# Side-chain recognition between a minibinder and a Brassicaceae C19-related protein

The surface that the binder covers has a largely nonpolar patch at one end and a run of acidic side chains, interspersed with leucines and an isoleucine, toward the other. Formed mostly by helices, it belongs to a ubiquitin-specific protease family C19-related protein from Brassicaceae.

Target sequence: MWNGDGTVEVNGFRVFYSEVDCVRRIFEKHPETATNIRPKNQMVKNAYMNNLLDLIDIICLAPQELTEEEIRNAENTLLELVEVGFKLDWLKNRLEELCVKKKKMEARGARMRELDGMIVEQRRVLWALETELKNEENEAVSDSARLGFDDVV

Starting minibinder, 67 residues: SPSKKERKEILFREIIATLRVFREEKKGMYKRRRENRGGDVEAEAEAKSKIATAQATDAILLTLIFQ

Structure prediction before any mutation:
């Protein structure tokens, strides 16, 4: 009885049923992707396809949804796939775009935190000046107080 | 007892199962990030643990196939 490993062959890869359409679309749009890969063992090929699909999912995320470590891991995965013969210029361009967006977002975040710190410091300075003014006002009231008869005599 | 070929087929099937766990947990993690701004720290930690377990199991199974 079929025990439900849930795979079908697409272009020489064993692919889970839920991902067949995605894999077919990859090969339809980018037929060069796997025409000359070195691995021939089916389990190794399946693992690499699994990594490719994961890489595509990562690149579909927004920059703020990924850590720097996850982006570095994605870059390493891409290099490994290219090293074994996958032709992934189409994906490399998208990953580069994501990396640029991530760097810009981080720089923007850093500037926002810097500005927030400057605002907090300015508020502290303002509070100090307001306090000093209030102290001067209190001293002025005290200095202008009239002496009563009993204070003079 | 199963033949050597049958044992190899069982191990291959188990490797396929670990690849499915890896893929499904990763997709779930990404989907939750898309939908949840602050992230669900507990669900993410659980997904990462399942992914790590699947990867460790896969390494063991590959060792058994190649010995």
């Amino acid at each position: 009885m079929w025990n439900g490993d849930g795979t079908v062959e697409v272009n020489g890869f064993r692919v889970f049923y839920s991902e067949v359409d995605c894999v077919r679309r990859i090969f339809e749009k980018h037929p060069e992707t796997a025409t000359n890969i070195r691995p021939k063992n089916q389990m190794v090929k399946n693992a690499y396809m699994n990594n490719l699909l994961d890489l595509i999912d990562i690149i579909c995320l927004a920059p703020q949804e990924l850590t720097e470590e996850e982006i570095r891991n994605a870059e390493n995965t891409l290099l490994e796939l290219v090293e074994v013969g996958f032709k992934l210029d189409w994906l490399k361009n998208r990953l580069e775009e994501l990396c640029v967006k991530k760097k810009k977002m981080e720089a923007r975040g850093a500037r926002m935190r810097e500005l927030d710190g400057m605002i907090v410091e300015q508020r502290r300075v303002l509070w100090a000046l307001e306090t000093e003014l209030k102290n001067e006002e209190n001293e002025a009231v005290s200095d202008s107080a009239r002496l009563g008869f009993d204070d003079v005599v | 007892s199963p033949s050597k070929k049958e044992r190899k087929e069982i191990l291959f099937r188990e490797i396929i199962a670990t690849l499915r766990v890896f893929r499904e947990e990763k997709k779930g993690m990404y989907k939750r990030r898309r939908e949840n701004r602050g992230g669900d720290v507990e669900a993410e930690a659980e997904a990462k643990s399942k992914i790590a377990t699947a990867q460790a199991t896969d390494a063991i199974l590959l060792t058994l196939i190649f010995q």

The binder lays its first helix across this surface. Its F12, I15, I16 and L19 cover the patch around target F16, M43 and A47. Farther along, binder R23, K26, K27 and R33 pair with target carboxylates, and Y30 lies among them. All structures and changes in binding described here come from computer prediction, not laboratory measurement. Each candidate is made from the working design, the best sequence so far, and is compared with it.

1. R34V, in the first helix, lowers predicted affinity. The arginine only grazes target D57, C60, L61 and E65, yet with valine the binder cannot be placed reliably. Such light contacts do not readily explain the loss, and the starting sequence remains the working design.

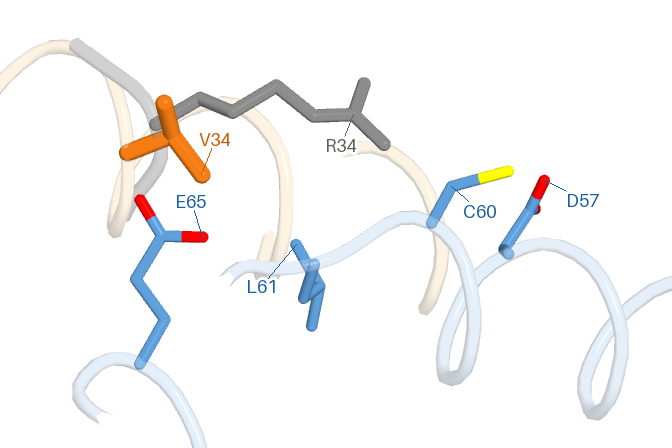
R34V laid onto the earlier design's pose, with the old side chain in gray, the new one in orange, and target D57, C60, L61 and E65 in blue. Only one of the repeated predictions is pictured each time, with dashes for its possible hydrogen bonds; some don't hold up in repeat predictions, and the text doesn't count them.

2. R34K raises predicted affinity. Lysine keeps the positive charge and rests against target L61, which arginine merely brushed. Its slimmer end may let the chain settle more easily beside the leucine. This candidate becomes the working design.

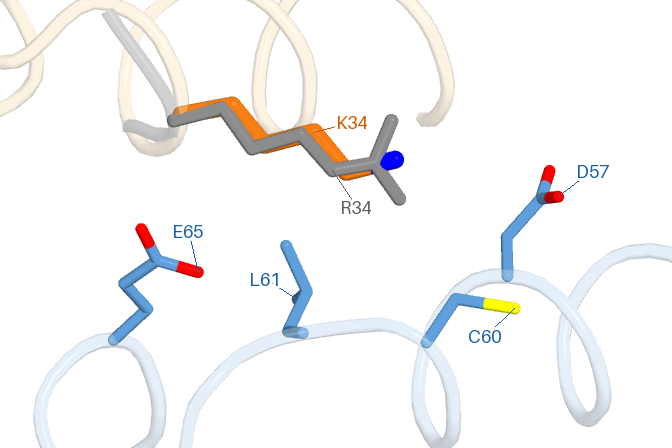
R34K beside target D57, C60, L61 and E65.

3. L19M/K34L is predicted to destabilize the complex greatly. In the working design, binder L19 sits against target N46 and A47 and makes a backbone hydrogen bond to N50, while binder K34 touches L61. The candidate has no dependable pose, so the effect of a more flexible side chain at 19 cannot be separated from that of lost charge at 34. Neither substitution is kept.

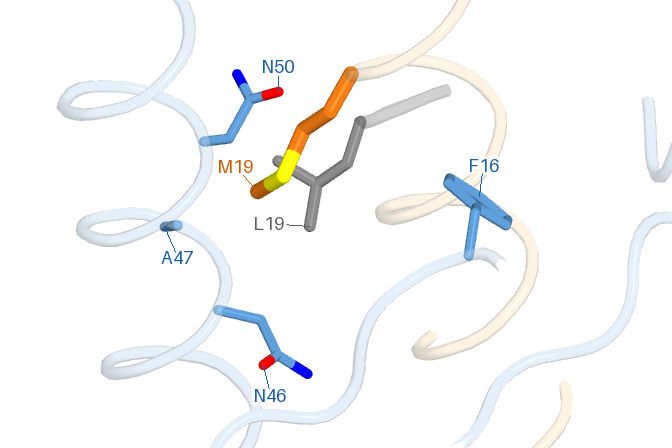
L19M among target F16, N46, A47 and N50.

4. With R13K/K34R, predicted affinity is lower, and the pair is set aside. Binder position 13 loses a faint contact with target W2. The result agrees with the preference for lysine over arginine in candidate 2, but here the restored arginine also lies against target L61, so that contact alone does not account for the preference.

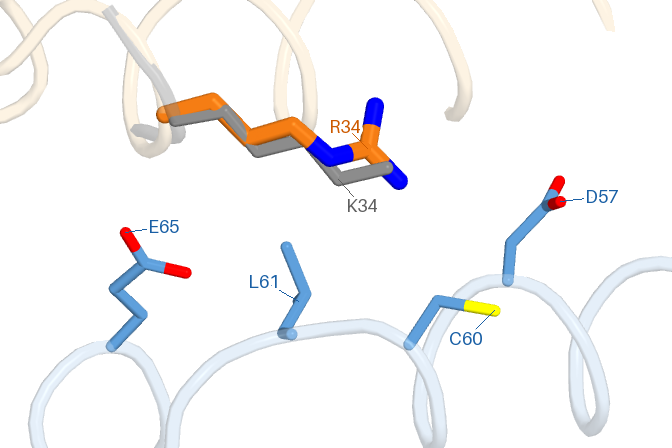
K34R near target D57, C60, L61 and E65.

5. R20I/Y30R is expected to hurt badly and is dropped. Binder R20 hydrogen-bonds to the backbone of target D5 and leans on F16. Binder Y30 hydrogen-bonds to target D54 and lies against D54, D57, I58 and L61. Isoleucine has no side-chain hydrogen-bond donor and arginine has no aromatic ring. Either loss could matter, and the candidate's placement is too uncertain to show new contacts.

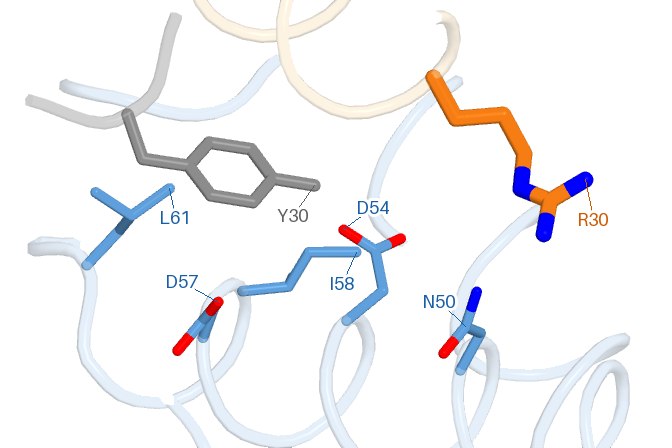
Y30R superimposed on the earlier design's pose, with target N50, D54, D57, I58 and L61.

6. F66L, in the second helix, gives much lower predicted affinity. Phenylalanine rests on target N41, which the smaller leucine scarcely reaches. The first helix is affected too: binder I16 trades target D5 for F16, binder L19 loses its hydrogen bond to N50, and binder Y30 stops packing against D54. The ring may help seat the whole binder, and it stays.

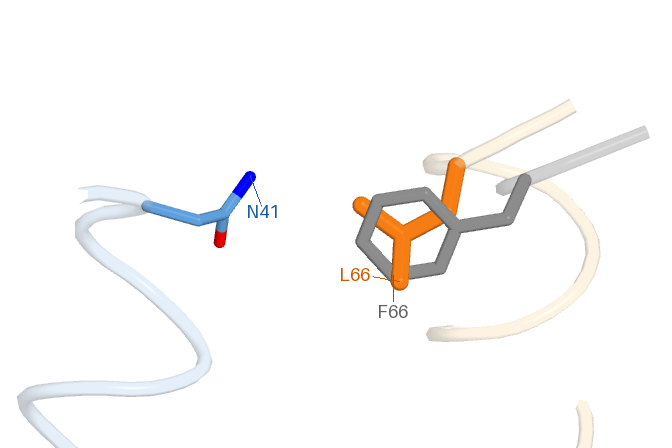
F66L next to target N41.

7. R23V/R33M is predicted to be strongly destabilizing. Binder R23 forms salt bridges with target E19 and D57 and touches L53, while binder R33 pairs with target E70 and hydrogen-bonds to the backbone of E65. Nonpolar side chains cannot supply these polar links, which probably explains why no reliable pose emerges, although each substitution's share is unknown. Both arginines are retained.

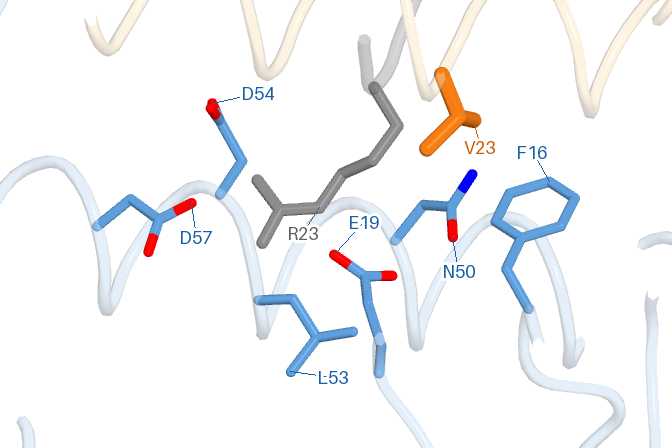
R23V laid onto the earlier design's pose, with target residues including E19, L53 and D57.

8. For I15R/K26E, predicted affinity is far lower. Binder I15 normally contacts target M43, and binder K26 forms a salt bridge with D54. The pair would bring a charge to the nonpolar patch and set one carboxylate against another. Both are plausible penalties, but there is no trustworthy pose to check them against, and the working design stands.

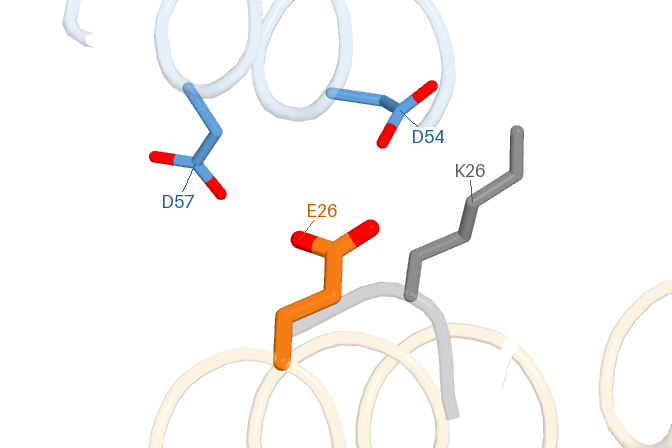
K26E superimposed on the earlier design's pose, near target D54 and D57.

9. D58L, in the second helix, is predicted to stabilize the complex and is carried forward. Aspartate has no consistent target contact, whereas leucine just reaches target A47. Binder I65 gains contact with target N41, and binder L19 gives up its hydrogen bond to N50. The new direct contact is so light that the benefit may come instead from removing a charge near the nonpolar patch.

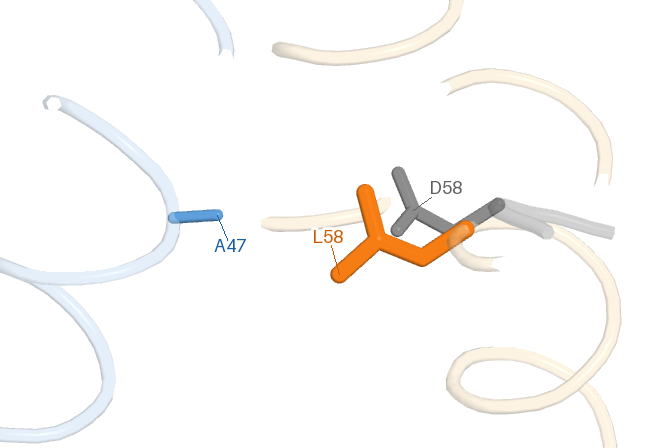
D58L beside target A47.

10. R33H sharply lowers predicted affinity and is not adopted. The binder loses its well-defined placement. Histidine is shorter than arginine and mostly neutral, so it probably cannot reproduce both the salt bridge to target E70 and the hydrogen bond to the E65 backbone. Unlike candidate 7, this one isolates position 33.

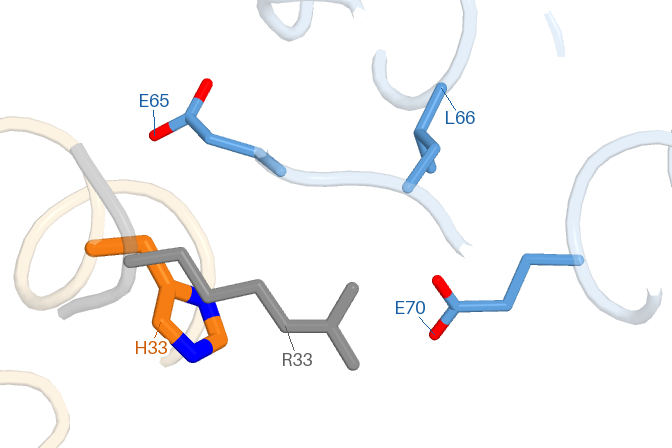
R33H with target E65, L66 and E70.

11. A52S leaves predicted affinity essentially unchanged. Neither alanine nor serine at this second-helix position makes a persistent contact with the target, so the added hydroxyl has no evident partner there. The working design keeps alanine.

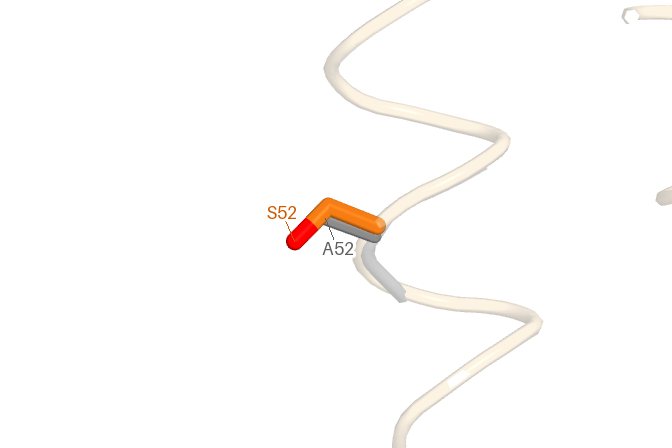
A52S, with no target residue close enough to be drawn.

12. R20M/Y30V is expected to hurt considerably. Methionine still touches target F16 but lacks the hydrogen bond to D5. Valine reaches target D57 and L61 but loses tyrosine's contacts with D54 and I58. Elsewhere, binder R33 gains target L61, while binder L19 and I65 part from N50 and N41, respectively. The penalty cannot be assigned to either substitution, and both are discarded.

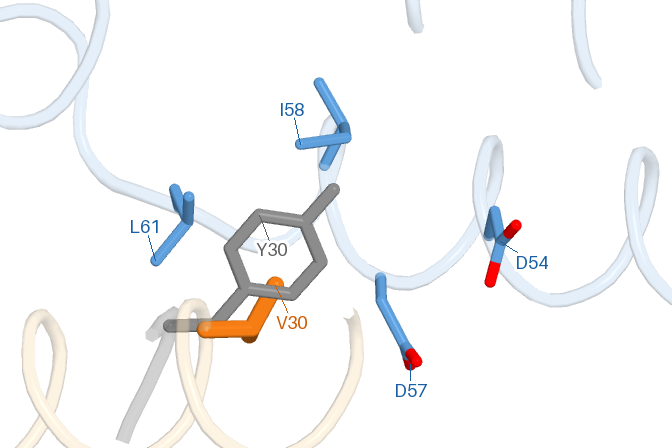
Y30V facing target D54, D57, I58 and L61.

13. F12E/N36G is expected to help, and both substitutions enter the working design. Glutamate in the first helix lies against target M43, as phenylalanine did, while loop position 36 has no lasting target contact before or after. In the second helix, L62 gains target M43, and F66 replaces I65 against N41. A more flexible loop or the smaller, charged residue at 12 might permit this adjustment, but neither is tested alone.

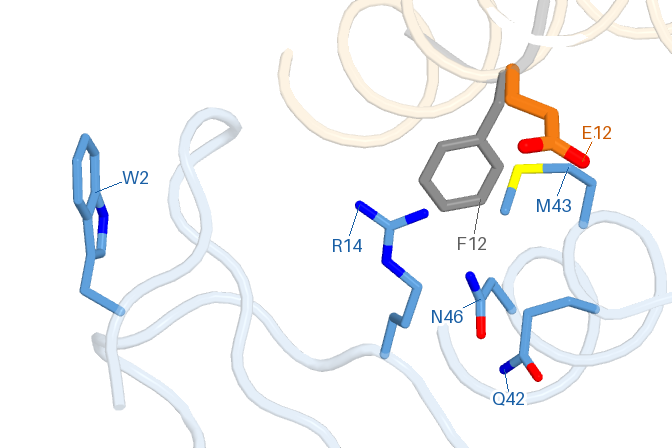
F12E with target W2, R14, Q42, M43 and N46.

14. K34V makes no appreciable difference to predicted affinity, so lysine stays. Valine only skims target L61 and E65, where lysine rests on L61. Since valine fared worse than arginine in candidate 1, and arginine worse than lysine, the effect of this position appears to depend on the rest of the binder.

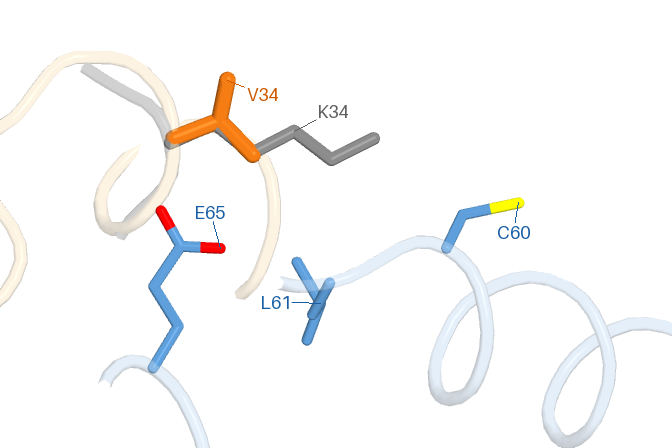
K34V near target C60, L61 and E65.

15. With R20E, predicted affinity is about the same. Glutamate keeps the contact with target F16, although the hydrogen bond to D5 disappears and binder L62 loses touch with target V44. Arginine is retained, but its charge and hydrogen bond seem dispensable. This points indirectly to Y30 as the larger loss in candidates 5 and 12.

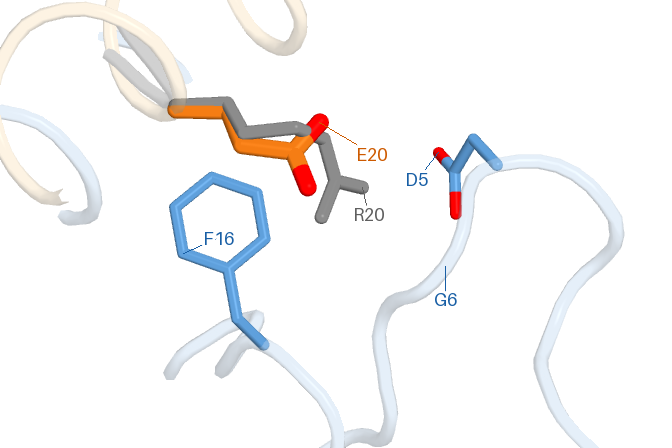
R20E beside target D5, G6 and F16.

16. R23Y is predicted to destabilize the complex severely and is rejected. The salt bridges to target E19 and D57 and the packing against L53 give way to a glancing contact with N50. A rigid, neutral ring seems poorly suited to a site between two carboxylates.

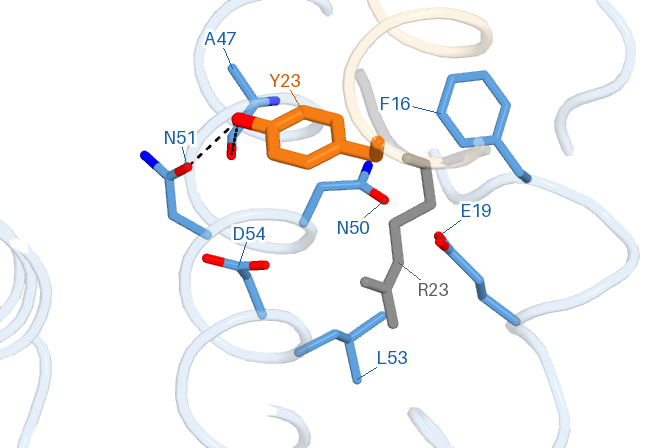
R23Y among target residues including E19, N50, L53 and D54.

17. Y30R/S49R has far lower predicted affinity, and neither substitution is carried forward. Arginine at 30 forms a salt bridge with target D54 and still touches I58 and L61, but no longer D57. Position 49, in the second helix, has no regular target contact in either form. The likeliest reading is that an ion pair cannot replace tyrosine's broad packing, although S49R may contribute indirectly.

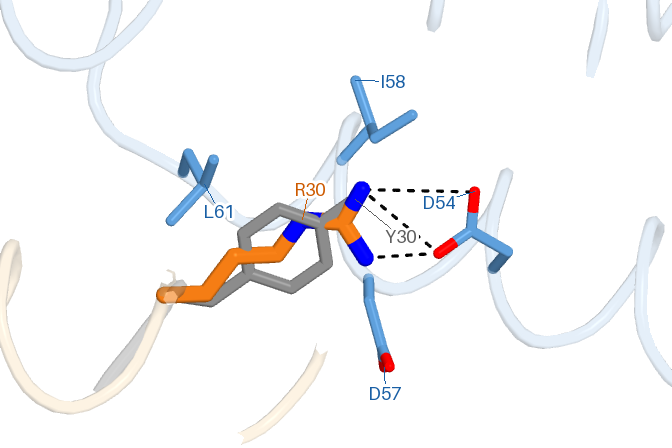
Y30R facing target D54, D57, I58 and L61.

18. R23L is expected to hurt greatly, and arginine stays. No convincing bound pose is found. Leucine might suit target L53, but it offers nothing to E19 or D57. Together with the tyrosine and valine variants, this suggests that the position needs both reach and positive charge.

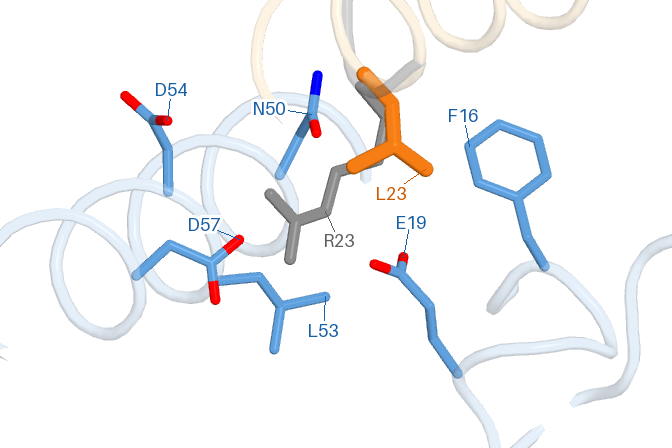
R23L laid onto the earlier design's pose, with target residues including E19, L53 and D57.

The best design of the series is candidate 13, which carries F12E/R34K/N36G/D58L relative to the start and has much higher predicted affinity. Its interface is modelled with confidence.

Final sequence: SPSKKERKEILEREIIATLRVFREEKKGMYKRRKEGRGGDVEAEAEAKSKIATAQATLAILLTLIFQ

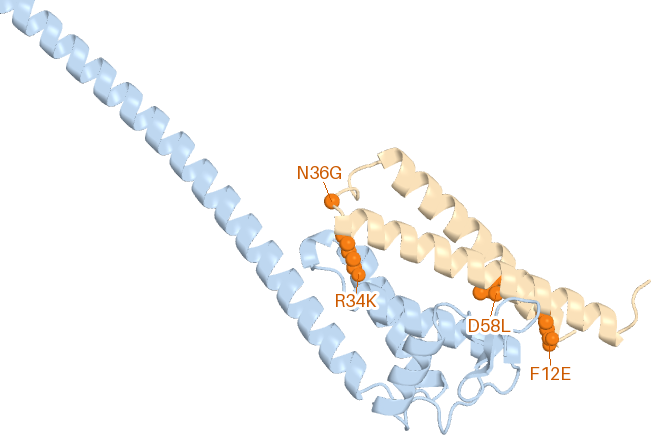
The whole final complex, with the target in pale blue, the binder in pale orange, and the side chains that differ from the start as orange spheres.

Against this target, the predictions favor a helix that presents long cationic side chains to the acidic stretch. The clearest cases are binder R23, between target E19 and D57, and binder R33, at E70 and the E65 backbone. Binder K26 and K27 add salt bridges to target D54 and E19, although K26 is changed only in a pair and K27 is untested. Tyrosine appears preferred at 30, offering a hydroxyl to target D54 and a ring to I58 and L61, but this evidence also comes from paired substitutions.

Around target F16, M43, V44 and A47, the favored design supplies the aliphatic side chains I15, I16, L19 and L62, with leucine preferred to aspartate at 58. It also keeps the aromatic F66 against target N41 and V44. Binder positions 12, 20 and 52 allow some latitude, and lysine is a sound choice at 34, where valine matches it in the final background. The predictions argue against replacing R23 or R33 with neutral residues, shrinking F66 and, less directly, removing the ring at 30 or combining a charge at 15 with an acid at 26.